# Reading an antibody interface through its mutations

The target was a DUF3887 domain-containing protein from Mycobacteriaceae: MAAAITALGIGVALGAAPGATAADAPDQVALTTIDDIAAGNYAAVTARFDPELQKRLSPKALQQVWDGYQRTFGAYQSHGGPEDTARGDLTVVNVPLQMDRMPGQFRVKIHPDGTIAGVYFLREGVPVP

The starting binder was an antibody Fv: VH: EVQLVQSGAEVKKPGASVKVSCKASGYFSDFDEYHWVRQAPGQGLEWIGGIIRVFEFRKYRRKFQGRVTMTADTSTSTVYMELSSLRSEDTAVYYCTRGRHIKPKDLIGYWGQGTLVTVSS VL: DVQVTQSPSSLSASVGDRVTITCRSSQSLLDRRGNNLLSWYLHKPGKAPQLLIYGASNRASGVPDRFSGSGSGTDFTLTISSLQPEDFATYYCLQDKSVRPTFGQGTKVEIK

Folding the sequences together gives this model.
């Protein structure tokens, strides 16, 4: 048991990654995604979309939405920690956003396989429906 | 092609409310933003407020704060503006207008035909 | 809030004249990417407003070449290079840099 499969031990026991809890994969997807958006890496973001979302939201369309959001909320500054909510088989991750004019939140819906089912830029305080 | 079709003219008494609708015929997207603009007789254009569905965001001109509410019904592709506590100076033609949010530089490019609201005693 | 002021409030001109209308903003309309968030509209009685120029200098689809926009930051100009009879209208600038867009007071252009 221990031997073989601690190779699987994938660093679990040692907390090899910051925030090494059961929710880390969805949280890591969400945080990487907002960081990529802020860095202008839109193609990297859309590559994580499920096939249906890829058809509806191109890298250029994502850039346009993000630019519009920043026009309304001010320039992006930073983000806070993620908060997870289950909805059916999806994990909904909300990430608070610090913006130049007013706070917002980034929301991402994540499939069990780790692909993204939806992305949303919202005003602060919008509940998960 | 998008058309914005507004509800018909309204005559109201001071103190009443009016709710004007604006239906998008054709494509309706979660990324659309809508604005309401009015023109009183002999006056210029005045922005009232806007709703950005994709952000679940509403913003109103300060003078209308507390008297105006903007909502959207995705199932009918319709946005609404409700203005309460009407006064005679609220007599105006009210326009809805649609920007394409996925093209930020096309912000206010599509306009409804206008709705005349008359407030008289 | 950001205020925009147009000049002049009205003008009279002949067909063929070059017409300029200015719009001055109380704050810079440049965003962090260097875009000017200013638009120009034409409005005729009984019709909905029509977008002419966006981003200070980009002509909207279907707008004749005689219309052009220029300027940056706080000072902007709409130019009609050769006024036509159909250009009788009131012209408005609109800023949308701030959370609350605002229109200028308008410039009425009268032919003859």
């Amino acid at each position: 048991m221990a031997a073989a499969i601690t190779a699987l031990g994938i660093g679990v026991a040692l907390g090899a990654a910051p925030g090494a809890t059961a929710a880390d994969a969805p949280d890591q997807v969400a945080l990487t995604t907002i960081d990529d958006i802020a860095a202008g890496n839109y193609a990297a973001v859309t590559a994580r979309f499920d096939p249906e979302l890829q058809k509806r939201l191109s890298p250029k369309a994502l850039q346009q939405v993000w630019d519009g959001y920043q026009r309304t909320f001010g320039a992006y500054q930073s983000h806070g920690g993620p908060e997870d909510t289950a909805r059916g088989d999806l994990t909904v991750v909300n990430v608070p956003l610090q913006m130049d004019r007013m706070p917002g939140q980034f929301r991402v819906k994540i499939h069990p396989d780790g692909t993204i089912a939806g992305v949303y830029f919202l005003r602060e305080g919008v509940p998960v429906p | 092609e998008v058309q914005l079709v507004q509800s018909g003219a309204e005559v109201k008494k001071p103190g009443a409310s009016v709710k004007v609708s604006c239906k998008a015929s054709g494509y309706f997207s979660d990324f659309d933003e809508y604005h309401w603009v009015r023109q009183a007789p002999g006056q210029g254009l005045e922005w009232i407020g806007g709703i950005i569905r994709v952000f679940e965001f509403r913003k109103y001109r300060r003078k209308f704060q507390g008297r105006v509410t903007m909502t959207a019904d995705t199932s009918t592709s319709t946005v609404y503006m409700e203005l309460s506590s009407l006064r005679s100076e609220d007599t105006a033609v009210y326009y809805c207008t649609r920007g394409r949010h996925i093209k930020p530089k096309d912000l206010i490019g599509y306009w409804g035909q206008g709705t005349l609201v008359t407030v008289s005693s | 809030d950001v205020q925009v002021t147009q000049s002049p409030s009205s003008l009279s001109a002949s067909v063929g004249d070059r017409v300029t209308i200015t719009c001055r903003s109380s704050q810079s309309l440049l965003d962090r990417r260097g875009n000017n968030l200013l638009s120009w509209y034409l409005h005729k009685p009984g019709k909905a407003p029509q977008l002419l120029i966006y981003g200070a200098s980009n002509r909207a689809s279907g707008v004749p070449d005689r219309f052009s926009g220029s300027g940056s930051g706080t000072d902007f100009t709409l130019t009609i290079s050769s006024l036509q009879p159909e250009d009788f209208a009131t012209y408005y600038c609109l800023q949308d840099k701030s959370v609350r867009p605002t229109f200028g007071q308008g410039t009425k252009v009268e032919i003859k």

The site combined a helical stretch (V65 and G68 through F73), strand residues (Q77 and F121 through R123) and loops (A75, D100 through M102, and V126). Target residues appear without a prefix, while H: and L: mark the antibody's heavy and light chains, each numbered sequentially.

All structures and binding outcomes here were predicted by computer, and none was measured. Each design was built on the best one so far, the incumbent, and compared with it.

## H:F57L

With H:F57L, computed binding rose sharply. The starting antibody had no reliable placement on the target, whereas this design settled with its CDR-H2 leucine against F73 and M102. Leucine may have fitted this hydrophobic patch better than a bulky ring, although there were no trustworthy starting contacts to compare. The design became the incumbent.

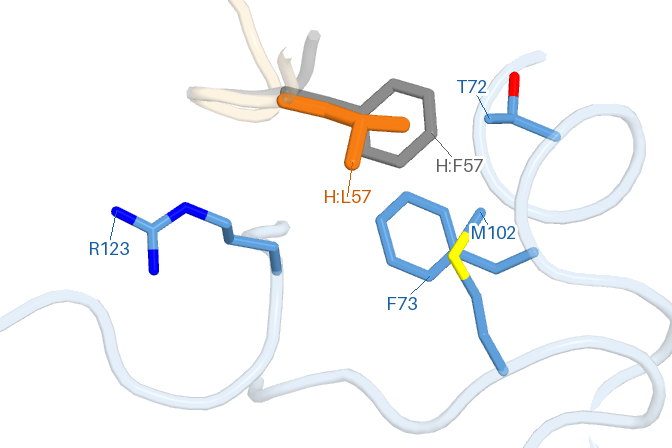
H:F57L beside T72, F73, M102 and R123, with the old side chain gray, the new one orange and target residues blue. The close-ups each come from a single predicted structure, whose polar contacts are dashed; the discussion ignores those that don't recur across predictions.

## H:K105R + H:D106E

Computed binding went down with H:K105R + H:D106E. Both CDR-H3 mutations preserved charge, and neither position held a steady target contact before or after, so the contacts left the loss unexplained.

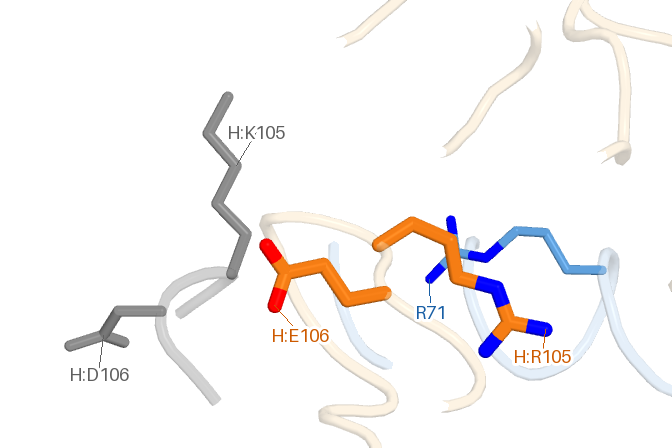
H:K105R + H:D106E near R71, with the old binder overlaid on the new pose.

## H:F55N + H:L57I + L:R32Y

The combination H:F55N + H:L57I + L:R32Y sent computed binding far down, leaving no dependable pose. In the incumbent, H:F55 nestled among G68, Y69, F73 and F121, H:L57 met F73 and M102, and L:R32 formed a salt bridge with D100. Small, polar asparagine would poorly replace a ring among aromatics, and tyrosine lacks arginine's charge, but the individual costs could not be separated.

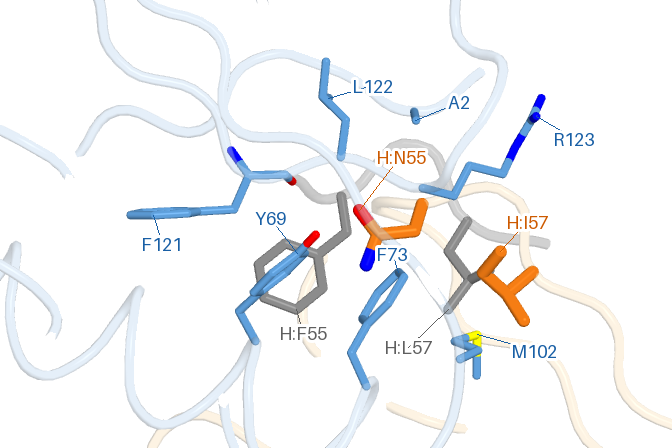
H:F55N + H:L57I with target residues including Y69, F73, M102 and F121.

## H:V54I + L:L37F + L:S98I

H:V54I + L:L37F + L:S98I lowered computed binding. H:I54 reached V65, where valine had only grazed F121 and L122. L:F37 lay against R71 and R101, where leucine had brushed R101, and L:I98 stayed as marginal as the serine. Elsewhere, H:F55 gained T72 while L:V99 lost M102. Larger side chains made new contacts without improving the design.

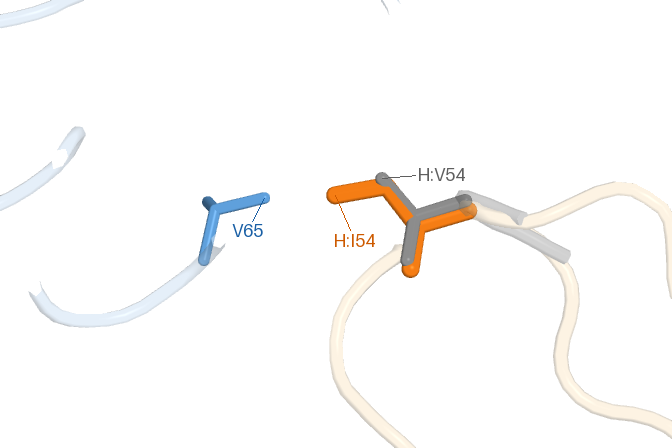
H:V54I beside V65.

## H:K105R

On its own, H:K105R brought computed binding down. Neither lysine nor arginine engaged the target steadily, and H:H101 even gained contact with R71. The interface offered no clear reason for the decline.

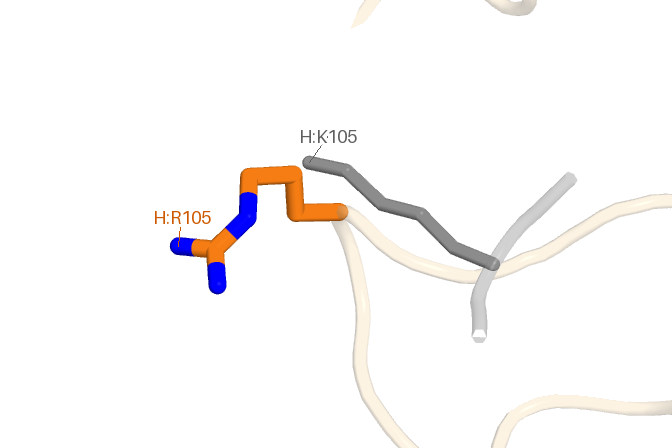
H:K105R, with the old binder overlaid on the new pose and no target residue near enough to draw.

## H:V54I + H:E56G + H:I102T

Computed binding fell with H:V54I + H:E56G + H:I102T. H:I54 reached I5 and V65, but H:T102 only skimmed Q64 and R71, where isoleucine had rested on Q64. H:G56 kept the backbone hydrogen bond to R123 while losing the glutamate's packing against L122 and V126. That lost packing, or a floppier loop, may have contributed.

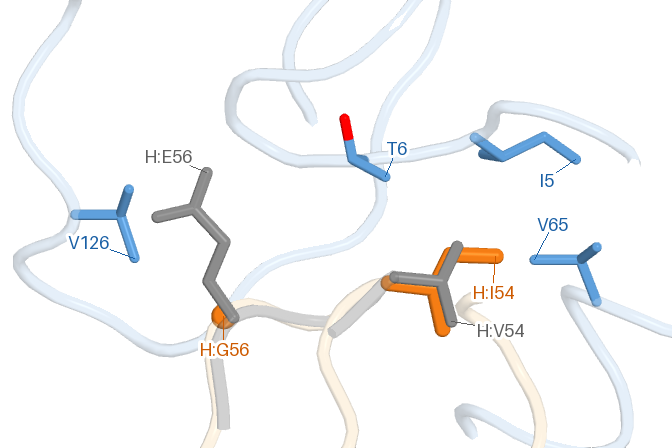
H:E56G + H:V54I near I5, T6, V65 and V126, with the old binder overlaid on the new pose.

## H:F55W + L:D96P

After H:F55W + L:D96P, computed binding dropped steeply, and the antibody could no longer be placed reliably. Tryptophan may have been too large for the niche around H:F55. Alternatively, proline may have distorted CDR-L3, where L:D96 had lightly touched R101.

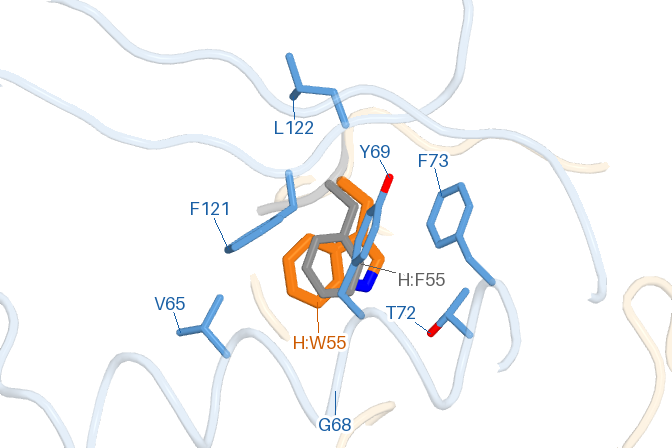
H:F55W among target residues including G68, Y69, F73 and F121.

## H:L57V

The single mutation H:L57V reduced computed binding. Valine still touched F73 and M102, but being shorter, it probably filled the space less well. Leucine had now outranked both a larger and a smaller hydrophobic residue, suggesting that size and shape mattered here.

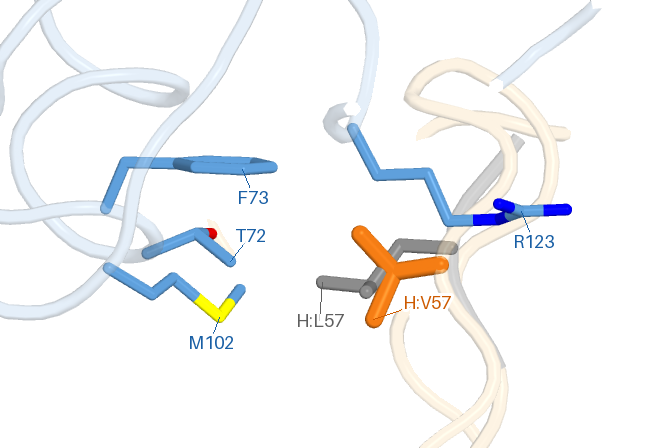
H:L57V beside T72, F73, M102 and R123.

## H:I52V + H:K105R + L:K97R

Computed binding went far up with H:I52V + H:K105R + L:K97R, and all three mutations were carried forward. L:R97 traded the lysine's backbone hydrogen bond to R101 for a salt bridge with D100 and a hydrogen bond to its backbone. Arginine's broad, charged tip suits such an acidic partner.

H:R105, unlike the lysine, hydrogen-bonded to the R71 backbone and lay against R71 and R101, despite the like charge of R101. H:V52 grazed T72 as isoleucine had, while H:E33 and H:F55 newly engaged T72. Because H:K105R alone had hurt, the gain apparently needed at least one of its companions.

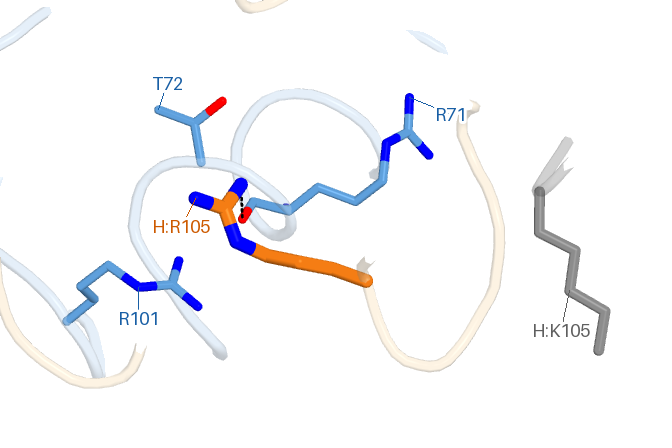
H:K105R near R71, T72 and R101, with the old binder overlaid on the new pose.

## H:I102Q + L:R32P + L:D96R

H:I102Q + L:R32P + L:D96R produced a large fall in computed binding. L:P32 still touched D100 but lost the arginine's contact with Q77 and its backbone hydrogen bond to D100, consistent with proline lacking an amide hydrogen. L:R96 kept a backbone hydrogen bond to R101, yet added positive charge in an already basic region. H:Q102 lost the isoleucine's faint contact with R71. Any of these could have contributed.

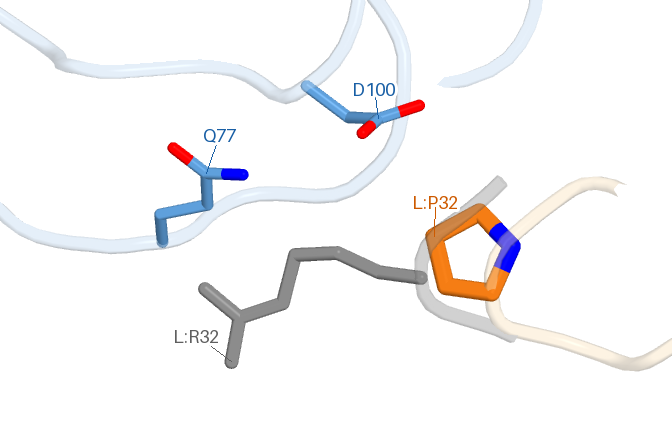
L:R32P beside Q77 and D100.

## H:G109A

With H:G109A, computed binding declined. Neither residue contacted the target steadily, although H:F31 lost V65 and H:H101 gained a hydrogen bond to R71. The added methyl may have acted indirectly, by altering the shape of CDR-H3.

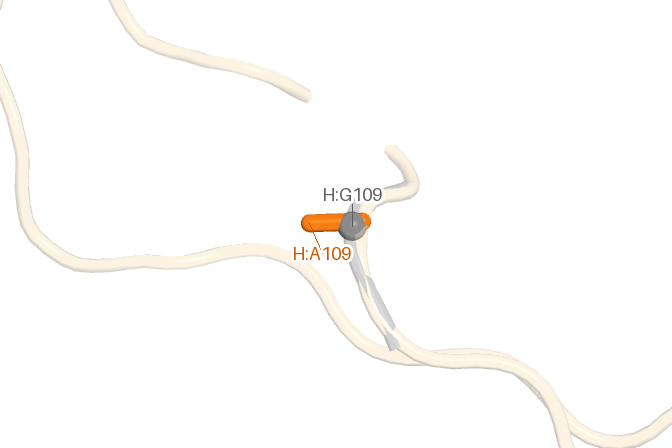
H:G109A, with the old binder overlaid on the new pose and no target residue within drawing range.

## H:F31T + H:L57M + L:L37Y

Computed binding plunged with H:F31T + H:L57M + L:L37Y. H:T31 exchanged the ring's packing on V65 for a hydrogen bond to R71. H:M57 kept F73 and reached T72, but gave up M102 and R123. L:Y37, like leucine, only brushed R101, and L:R32 lost its contact with Q77 and its hydrogen bond to D100. Reduced hydrophobic packing was one plausible cause.

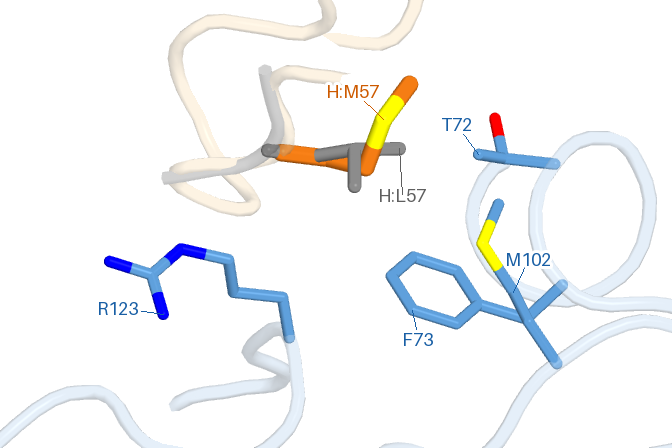
H:L57M beside T72, F73, M102 and R123.

## H:R105E + L:V99W

The pair H:R105E + L:V99W raised computed binding, giving a new incumbent. Where valine had scarcely reached R101 and M102, L:W99 lay against both, and against T72. H:E105 surrendered the arginine's contacts but also removed a positive charge near R101, which gained a salt bridge with L:D96 and packing from L:L37. The broad indole ring, the eased repulsion or both could have been responsible.

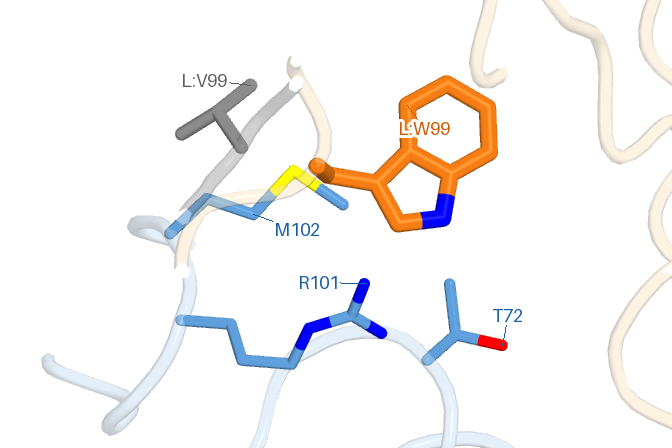
L:V99W beside T72, R101 and M102.

## H:E56R

Reversing a charge with H:E56R took computed binding down. Arginine preserved the packing on L122 and V126 and the backbone hydrogen bond to R123, and H:K59 gained M102. The contacts did not explain the loss, though a positive charge may have been less welcome near R123.

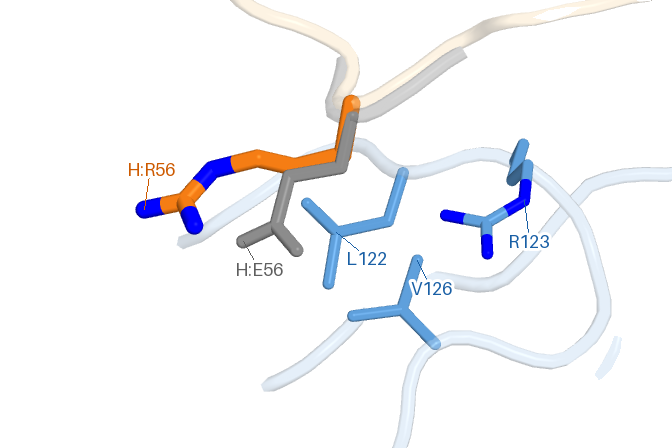
H:E56R beside L122, R123 and V126.

## H:L57I + H:R100P + L:D31E

Computed binding went far down with H:L57I + H:R100P + L:D31E. H:I57 retained F73 and M102 but lost R123. H:P100 removed a like charge near R101, while L:E31 preserved one near D100. The pose shifted, separating H:F31 from V65 and H:F55 from F121 and breaking the hydrogen bond between H:E33 and T72. Proline may have reshaped CDR-H3, but its effect was not isolated.

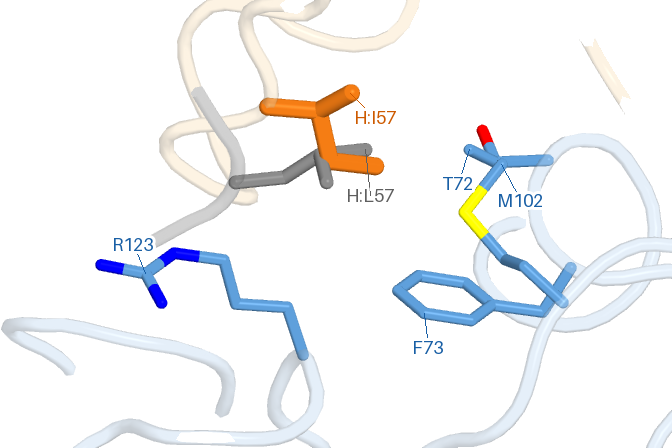
H:L57I beside T72, F73, M102 and R123.

## H:I52V + H:F57L + H:K105E + L:K97R + L:V99W

The best design overall carried these five differences from the start, with a confidently modelled interface and much higher computed binding: VH: EVQLVQSGAEVKKPGASVKVSCKASGYFSDFDEYHWVRQAPGQGLEWIGGIVRVFELRKYRRKFQGRVTMTADTSTSTVYMELSSLRSEDTAVYYCTRGRHIKPEDLIGYWGQGTLVTVSS VL: DVQVTQSPSSLSASVGDRVTITCRSSQSLLDRRGNNLLSWYLHKPGKAPQLLIYGASNRASGVPDRFSGSGSGTDFTLTISSLQPEDFATYYCLQDRSWRPTFGQGTKVEIK

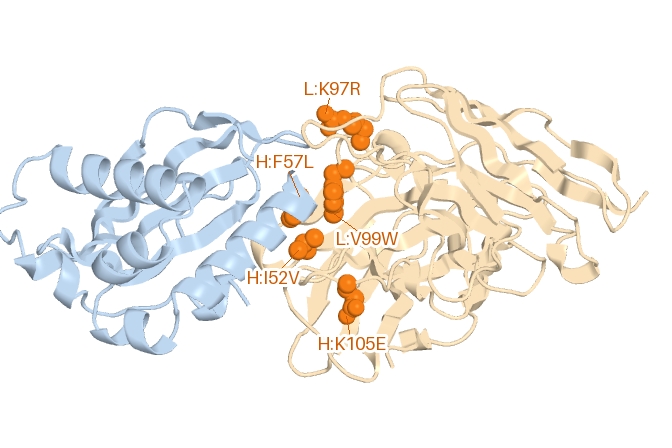
The whole complex, with the target pale blue, the binder pale orange and side chains that differ from the start as orange spheres.

## What this target wants

The predictions favored a closely fitted hydrophobic core from CDR-H2: phenylalanine at H:55 against Y69, F73 and F121, and leucine at H:57 against F73 and M102. Leucine had the most direct support, beating phenylalanine and valine in single comparisons. Between them, glutamate at H:56 was preferred to arginine, and the loop's backbone hydrogen-bonded to R123. Along the helix, H:F31 covered V65, H:E33 bonded to T72, and the CDR-H3 backbone held R71.

At the D100 to M102 loop, the favored design offered matching charges and a broad ring: arginines at L:32 and L:97 for D100, aspartate at L:96 for R101, and tryptophan at L:99 across R101 and M102. These preferences were less certain, because they came from combined mutations.

The predictions argued against designs that resized H:F55 or H:L57, put proline into contacting loops, or swapped H:G109 for alanine. Extra contacts and conservative substitutions gave no assurance that computed binding would go up.